Interviewer: A phenylalanine sits among aliphatic side chains at this site, with an arginine close by. The target is an ECF subfamily RNA polymerase sigma-70 factor from Cyclobacterium.

Target sequence: MHLHESPKLKKLIDQCCRGQTKAQYALFKQTYSYAMGICARFSSGPEEAKEILNDGFLKVFTQIKRYSPDLSFAGWIRRIMINTAIDHYRKNKKYTESHTGIEQVPDRPDMNHTLAQMHSEDILQLVQDLPPAYRMVFTLHVVEEFSHKEIAGILGISMGTSKSNLSKARLRLQQALNKISTSTEQVYGKE

Starting minibinder, 63 residues: MELKEFRKKLKKGMTLKEAIKAADEVLKDKKQDEAIDVMFLGVAYKDFKDFKFLKYVAEKYLK

In silico complex, binder last:
Amino acid sequence: MHLHESPKLKKLIDQCCRGQTKAQYALFKQTYSYAMGICARFSSGPEEAKEILNDGFLKVFTQIKRYSPDLSFAGWIRRIMINTAIDHYRKNKKYTESHTGIEQVPDRPDMNHTLAQMHSEDILQLVQDLPPAYRMVFTLHVVEEFSHKEIAGILGISMGTSKSNLSKARLRLQQALNKISTSTEQVYGKE
Amino acid sequence: MELKEFRKKLKKGMTLKEAIKAADEVLKDKKQDEAIDVMFLGVAYKDFKDFKFLKYVAEKYLK
């Protein structure tokens, strides 16, 4: 999903810099789908995506006066949302390490759809069903183009762990997709 | 074509036919891992609301 940077959008940005509440709401509405698309790929579901989105938009409106024309506004929002997602992950990782032992994330039950009937939302759900550590590396590396070296620094893991988590993420996604593509009844009786 | 170039083209915009052609160029004689990446990049950047891109890549490169 792309954010179009029209003259109307530029006017809204200027009005937001002057603190106009109606402009803030209009900017939020116009950029919501773009920003939510980013946040959702870092999230386990709609509730977490909304948390990241809301925290990100608080930063957008408090920092909009510092927006530089040298960056696209879309790129600037993307940077804020990604950084907010990373901070959210770090907070949750610290809590999990403090309060739980080793625990596997349960697999999602089978979808009742064939690949012919799937939409982008169904594919997003597969990413959201990944264990958080695998999802984080997959989204940062594959979608957001971070190198394993950058991911290692950002997440406080080794480059080897970053590569391993990516491999595990891809395997889980491939297995989920294979399950969907074979979900039409293919019954072998005993032969 | 390399996966890095595929990402750049997706960011600029591609029609469905262009995306399919580009995916074939990326995935020629490639491992299943890159097919996964290509499929999910198509969702992330193009938001192909119909299933045609996803179906094409999955059936050709993930089966």

How do they meet?

Designer: That phenylalanine is the target's F138. The binder's third helix lays I36 and F40 against it, while binder D37 forms a salt bridge with target R170. All structures and binding effects here come from computation, and none is an experimental measurement.

Interviewer: What happens with the candidate R7->F/F40->I/K49->G?

Designer: Binder R7 hydrogen-bonds to the target's V142 backbone and lies against E145. Binder F40 nestles among target I123, L126, V127, F138, L173 and L177, while loop residue K49 grazes target H119. Predicted affinity falls sharply, and no reliable pose emerges. Isoleucine may underfill the hydrophobic patch, but the substitutions cannot be judged separately.

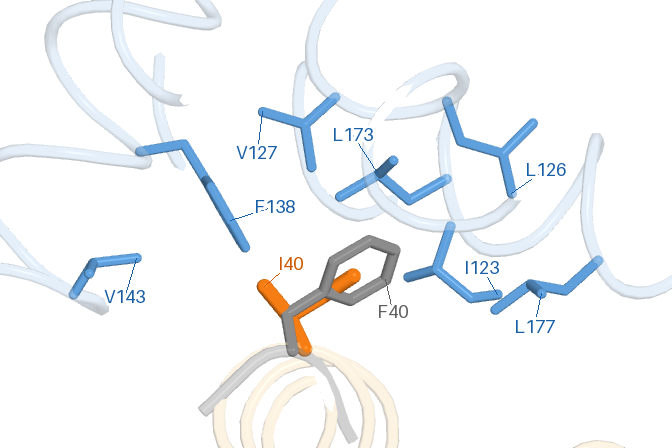
F40->I near target I123, F138 and L173, with the old side chain gray, the new one orange and target residues blue. Here and below, any dashes link polar atoms that lie close in one sampled model; the text goes by what most predictions agree on, which may be fewer bonds.

Interviewer: And F40->I/Y45->K?

Designer: Along with F40, this replaces helix 3's Y45, which hydrogen-bonds to the backbones of target M1 and V143. Predicted affinity falls, and the placement is uncertain. Losing the F40 ring is again a plausible cause, though the lysine may contribute.

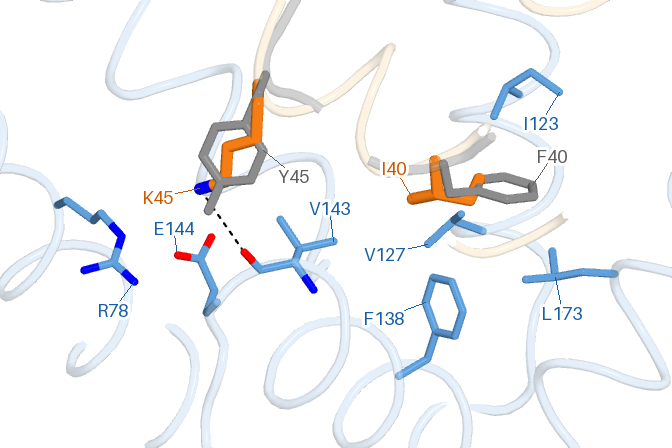
F40->I/Y45->K with target F138, V143 and E144.

Interviewer: What about R7->Q alone?

Designer: The arginine reaches from helix 1 to target V142 and E145. Predicted affinity holds steady. Glutamine hydrogen-bonds to target E145 and the V143 backbone, so a neutral polar group seems an adequate substitute.

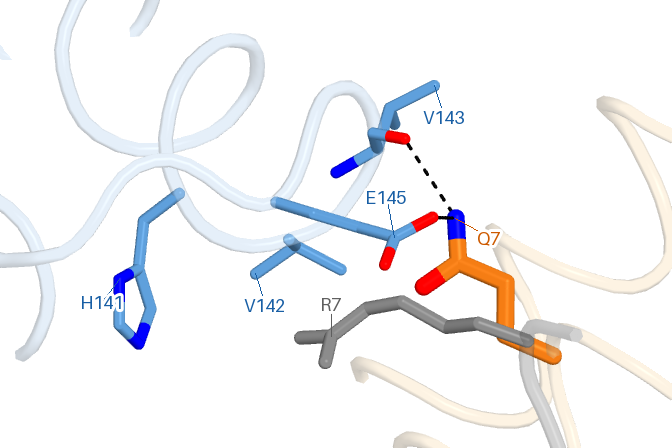
R7->Q beside target V142, V143 and E145.

Interviewer: How does A44->D fare?

Designer: This helix 3 alanine rests on target R41 and V143, and its backbone hydrogen-bonds with target M1 and R41. There is no real change in predicted affinity. Aspartate forms a salt bridge with that arginine, but the alanine's hydrogen bonds and V143 contact disappear, perhaps cancelling the gain.

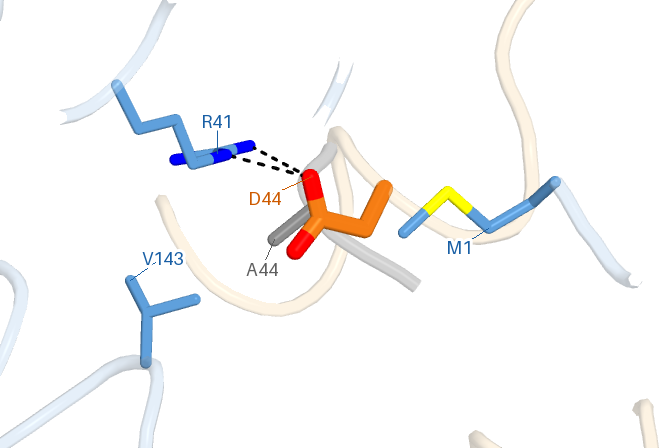
A44->D near target M1, R41 and V143.

Interviewer: And L10->T?

Designer: L10, in helix 1, has no consistent contact with the target. Predicted affinity stays level. Threonine makes none either, which probably explains the tolerance.

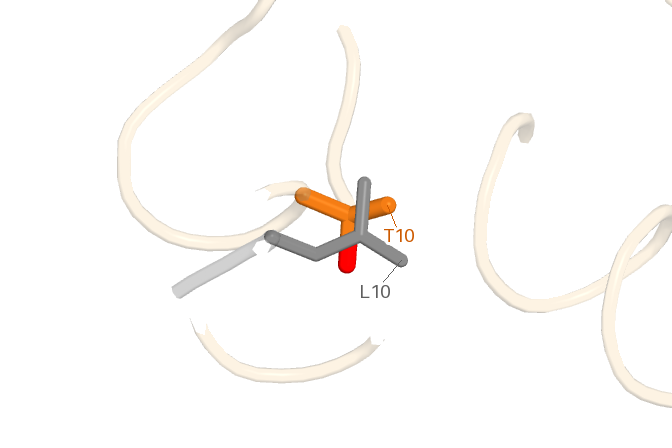
L10->T, with no target residue near enough to show.

Interviewer: What does Y45->Q do?

Designer: It replaces the tyrosine that bonds to target M1 and V143. Predicted affinity is about the same. The backbone bond to M1 survives and the V143 bond goes, suggesting that the tyrosine side chain is dispensable.

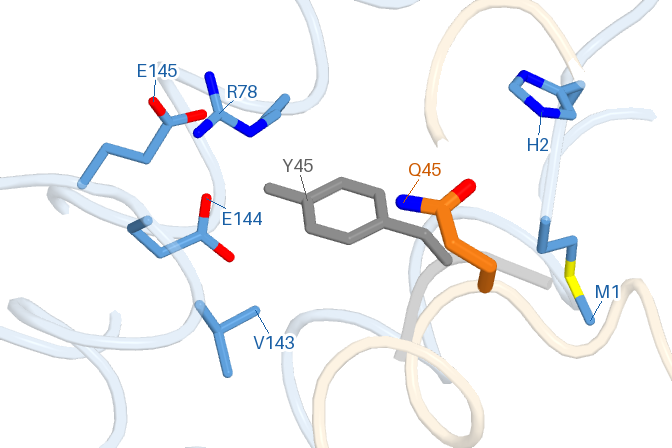
Y45->Q near target M1, V143 and E144.

Interviewer: Consider A23->F/D37->E/L41->D.

Designer: A23, in helix 2, makes no lasting target contact. In helix 3, D37 and L41 both lean on target V142, and D37 pairs with target R170. Predicted affinity falls steeply, with no dependable pose. A carboxylate against valine could be costly, though the longer acid or the added ring might also interfere.

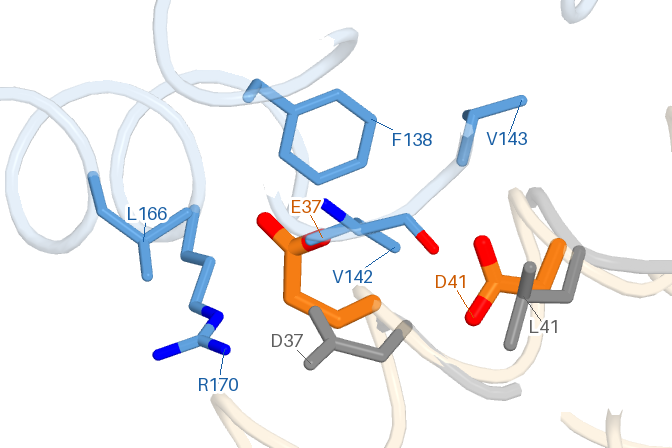
D37->E/L41->D overlaid on the earlier pose, near target F138, V142 and R170.

Interviewer: What comes of L3->I/F51->G?

Designer: L3, in helix 1, has no stable target contact, and loop residue F51 rests on target A116. Predicted affinity rises, making this the current lead. Binder I3 stays off the target, G51 only brushes target M118, and binder K55 now meets A116. Glycine may let the loop settle differently, but neither substitution is isolated.

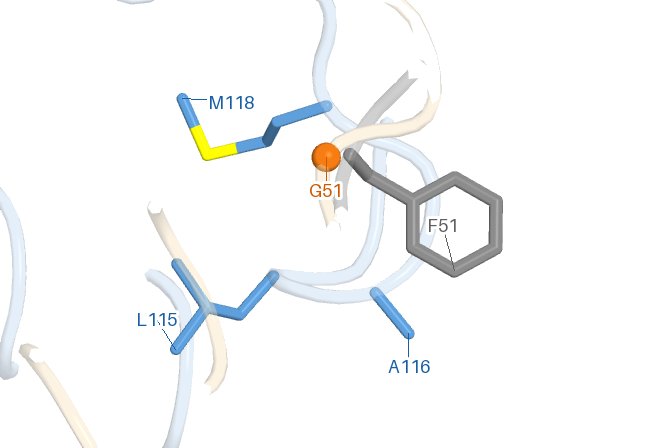
F51->G beside target L115, A116 and M118.

Interviewer: From that lead, what about I36->Q/L54->S?

Designer: Binder I36 fits against target F138, R170, L173 and Q174, and L54, in helix 4, touches target I123. The fall in predicted affinity is large, and the binder has no convincing placement. Both substitutions put polar groups against greasy surfaces, where shedding water probably goes unrewarded.

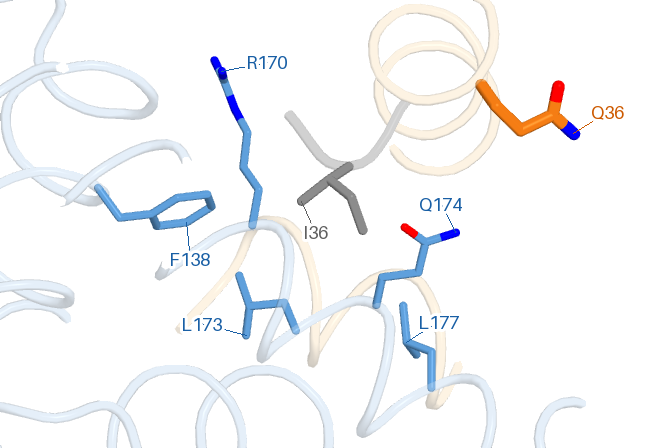
I36->Q overlaid on the earlier pose, among target F138, R170, L173 and Q174.

Interviewer: And A58->Y?

Designer: This helix 4 alanine hardly reaches target L115. Predicted affinity rises, and the tyrosine joins the current lead. It lies against target L115, L177, N178 and S181 and hydrogen-bonds to N178. A ring with a polar tip seems well matched to this partly greasy, partly polar surface.

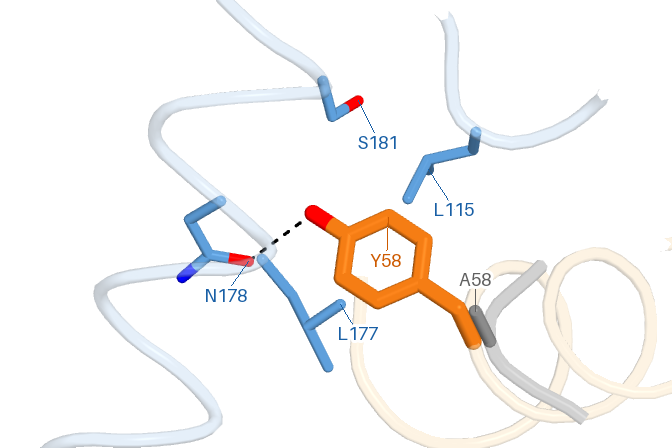
A58->Y with target L115, L177, N178 and S181.

Interviewer: How about R7->F/D37->F?

Designer: In the current lead, binder R7 and D37 form salt bridges with target E145 and R170 respectively, and both contact target V142. Predicted affinity falls a long way, leaving no trustworthy pose. Phenylalanines can replace neither charge pairing nor side-chain hydrogen bonding, which likely matters here.

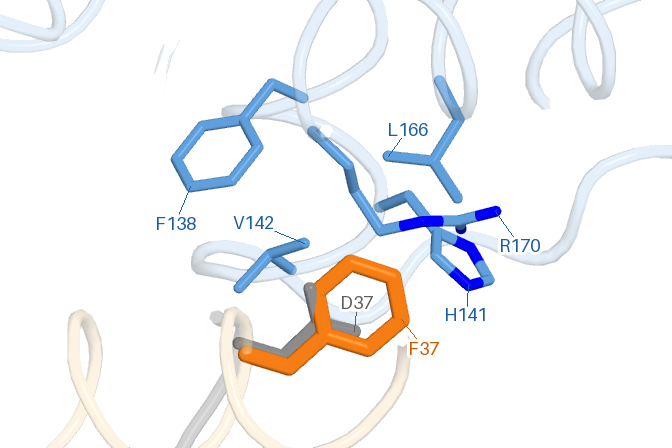
D37->F near target F138, V142 and R170.

Interviewer: What happens with L54->A?

Designer: The leucine now touches target L115 and I123. Predicted affinity rises, so this becomes the current lead. Alanine keeps the I123 contact, and binder D33 gains a salt bridge with target R170. A smaller side chain may let the helices seat better, though the contacts don't establish why.

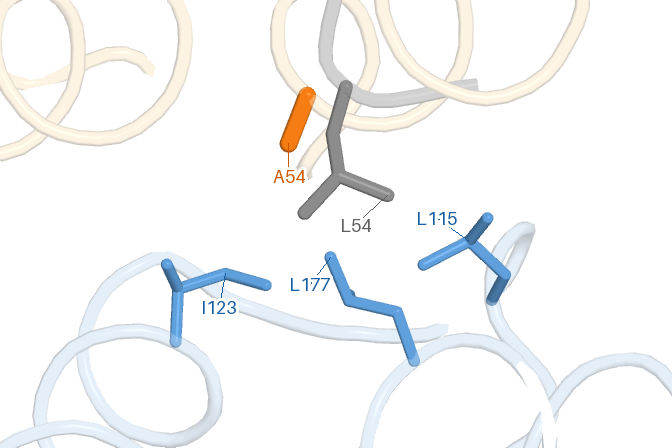
L54->A near target L115, I123 and L177.

Interviewer: And K11->Y/I36->R/G51->W?

Designer: Binder K11, in helix 1, pairs with target E145 and makes a backbone hydrogen bond to target H2. Binder I36 sits against target F138 and R170, and G51 skims target M118. Predicted affinity falls heavily, and no pose is credible. The new arginine could be repelled by R170, while the lost salt bridge and bulkier loop may add to the cost.

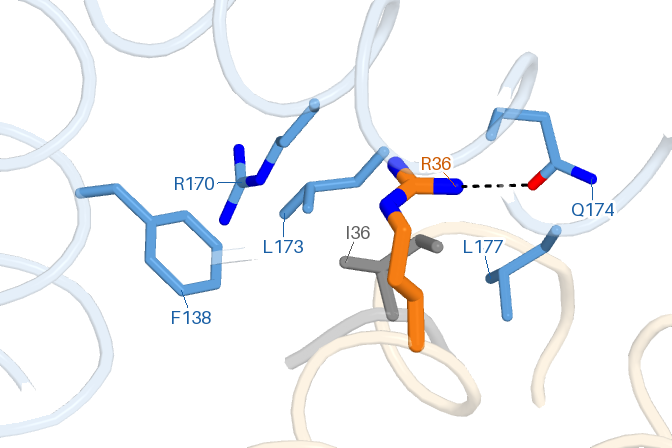
I36->R among target F138, R170 and L173.

Interviewer: What of R7->F/F40->K/Y58->K?

Designer: Binder R7 pairs with target E145, F40 occupies the patch around target F138, and Y58 contacts target L177, N178 and S181. Here predicted affinity falls sharply, without a reliable pose. Burying lysine at position 40 is a likely penalty, but the other anchors vanish at the same time.

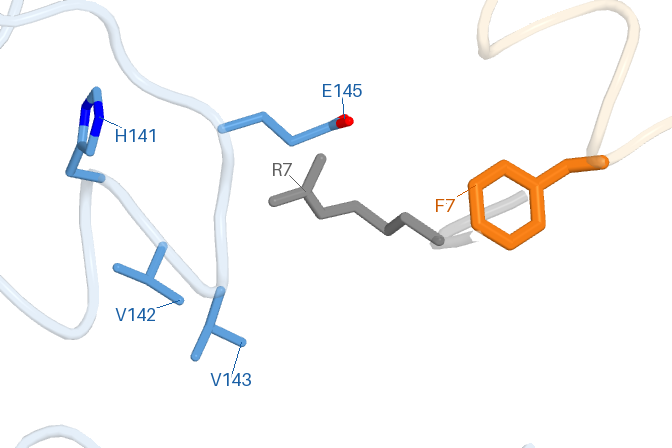
R7->F overlaid on the earlier pose, beside target V142 and E145.

Interviewer: How does I20->K/M39->I/K46->G turn out?

Designer: I20 in helix 2 and K46 in a loop have no persistent target contacts, while helix 3's M39 rests on target L177. Predicted affinity rises, and all three enter the current lead. Binder I39 scarcely touches L177, and K20 and G46 remain off the target. Elsewhere, binder V43 meets target L124, A44 meets target V143, and G51 forms a backbone hydrogen bond with target A116. That suggests an indirect adjustment, with no single substitution identifiable as the cause.

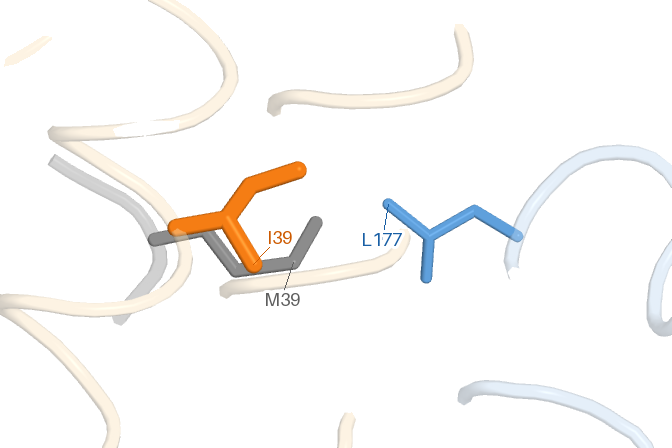
M39->I beside target L177.

Interviewer: And K49->V/D50->W?

Designer: In this binder loop, K49 makes a backbone hydrogen bond with target S120, and D50 lightly touches target A116, M118, H119, S120 and I123. Predicted affinity falls steeply. Tryptophan settles against S120 and I123, but V49 loses contact, the G51 bond to A116 breaks, and binder I36 leaves target F138. The added bulk may disturb the loop and shift the helix.

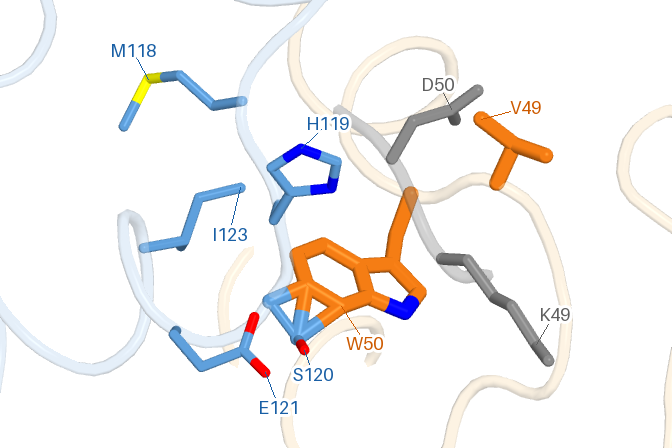
K49->V/D50->W near target H119, S120 and I123, with the old binder overlaid on the new pose.

Interviewer: Which design comes out best overall?

Designer: The one carrying L3->I/I20->K/M39->I/K46->G/F51->G/L54->A/A58->Y. Its predicted affinity is far above that of the starting design, and its interface is modelled with confidence.

Final sequence: MEIKEFRKKLKKGMTLKEAKKAADEVLKDKKQDEAIDVIFLGVAYGDFKDGKFAKYVYEKYLK

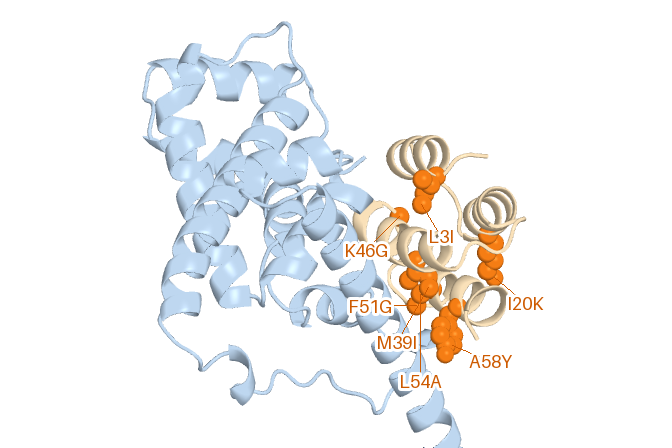
The final complex, with the target pale blue, the binder pale orange and side chains that differ from the start as orange spheres.

Interviewer: So what does this target want from a binder?

Designer: The predictions favor a hydrophobic face on helix 3, with I36 and F40 against target F138 and its neighbors, and L41 on target V142. Around it, they favor acids at binder positions 33 and 37 for target R170, and a hydrogen-bonding side chain at 7 for target E145. Helix 4 does best with tyrosine at 58 and alanine at 54, while the glycine-containing loop offers its backbone to target A116, M118 and S120. Binder positions 10, 44 and 45 tolerate some change.

They disfavor polar or charged groups on the hydrophobic face, a smaller residue at 40, phenylalanine at 7 or 37, and tryptophan at 50 or 51. Those warnings all come from combined substitutions, so each individual cause remains an inference.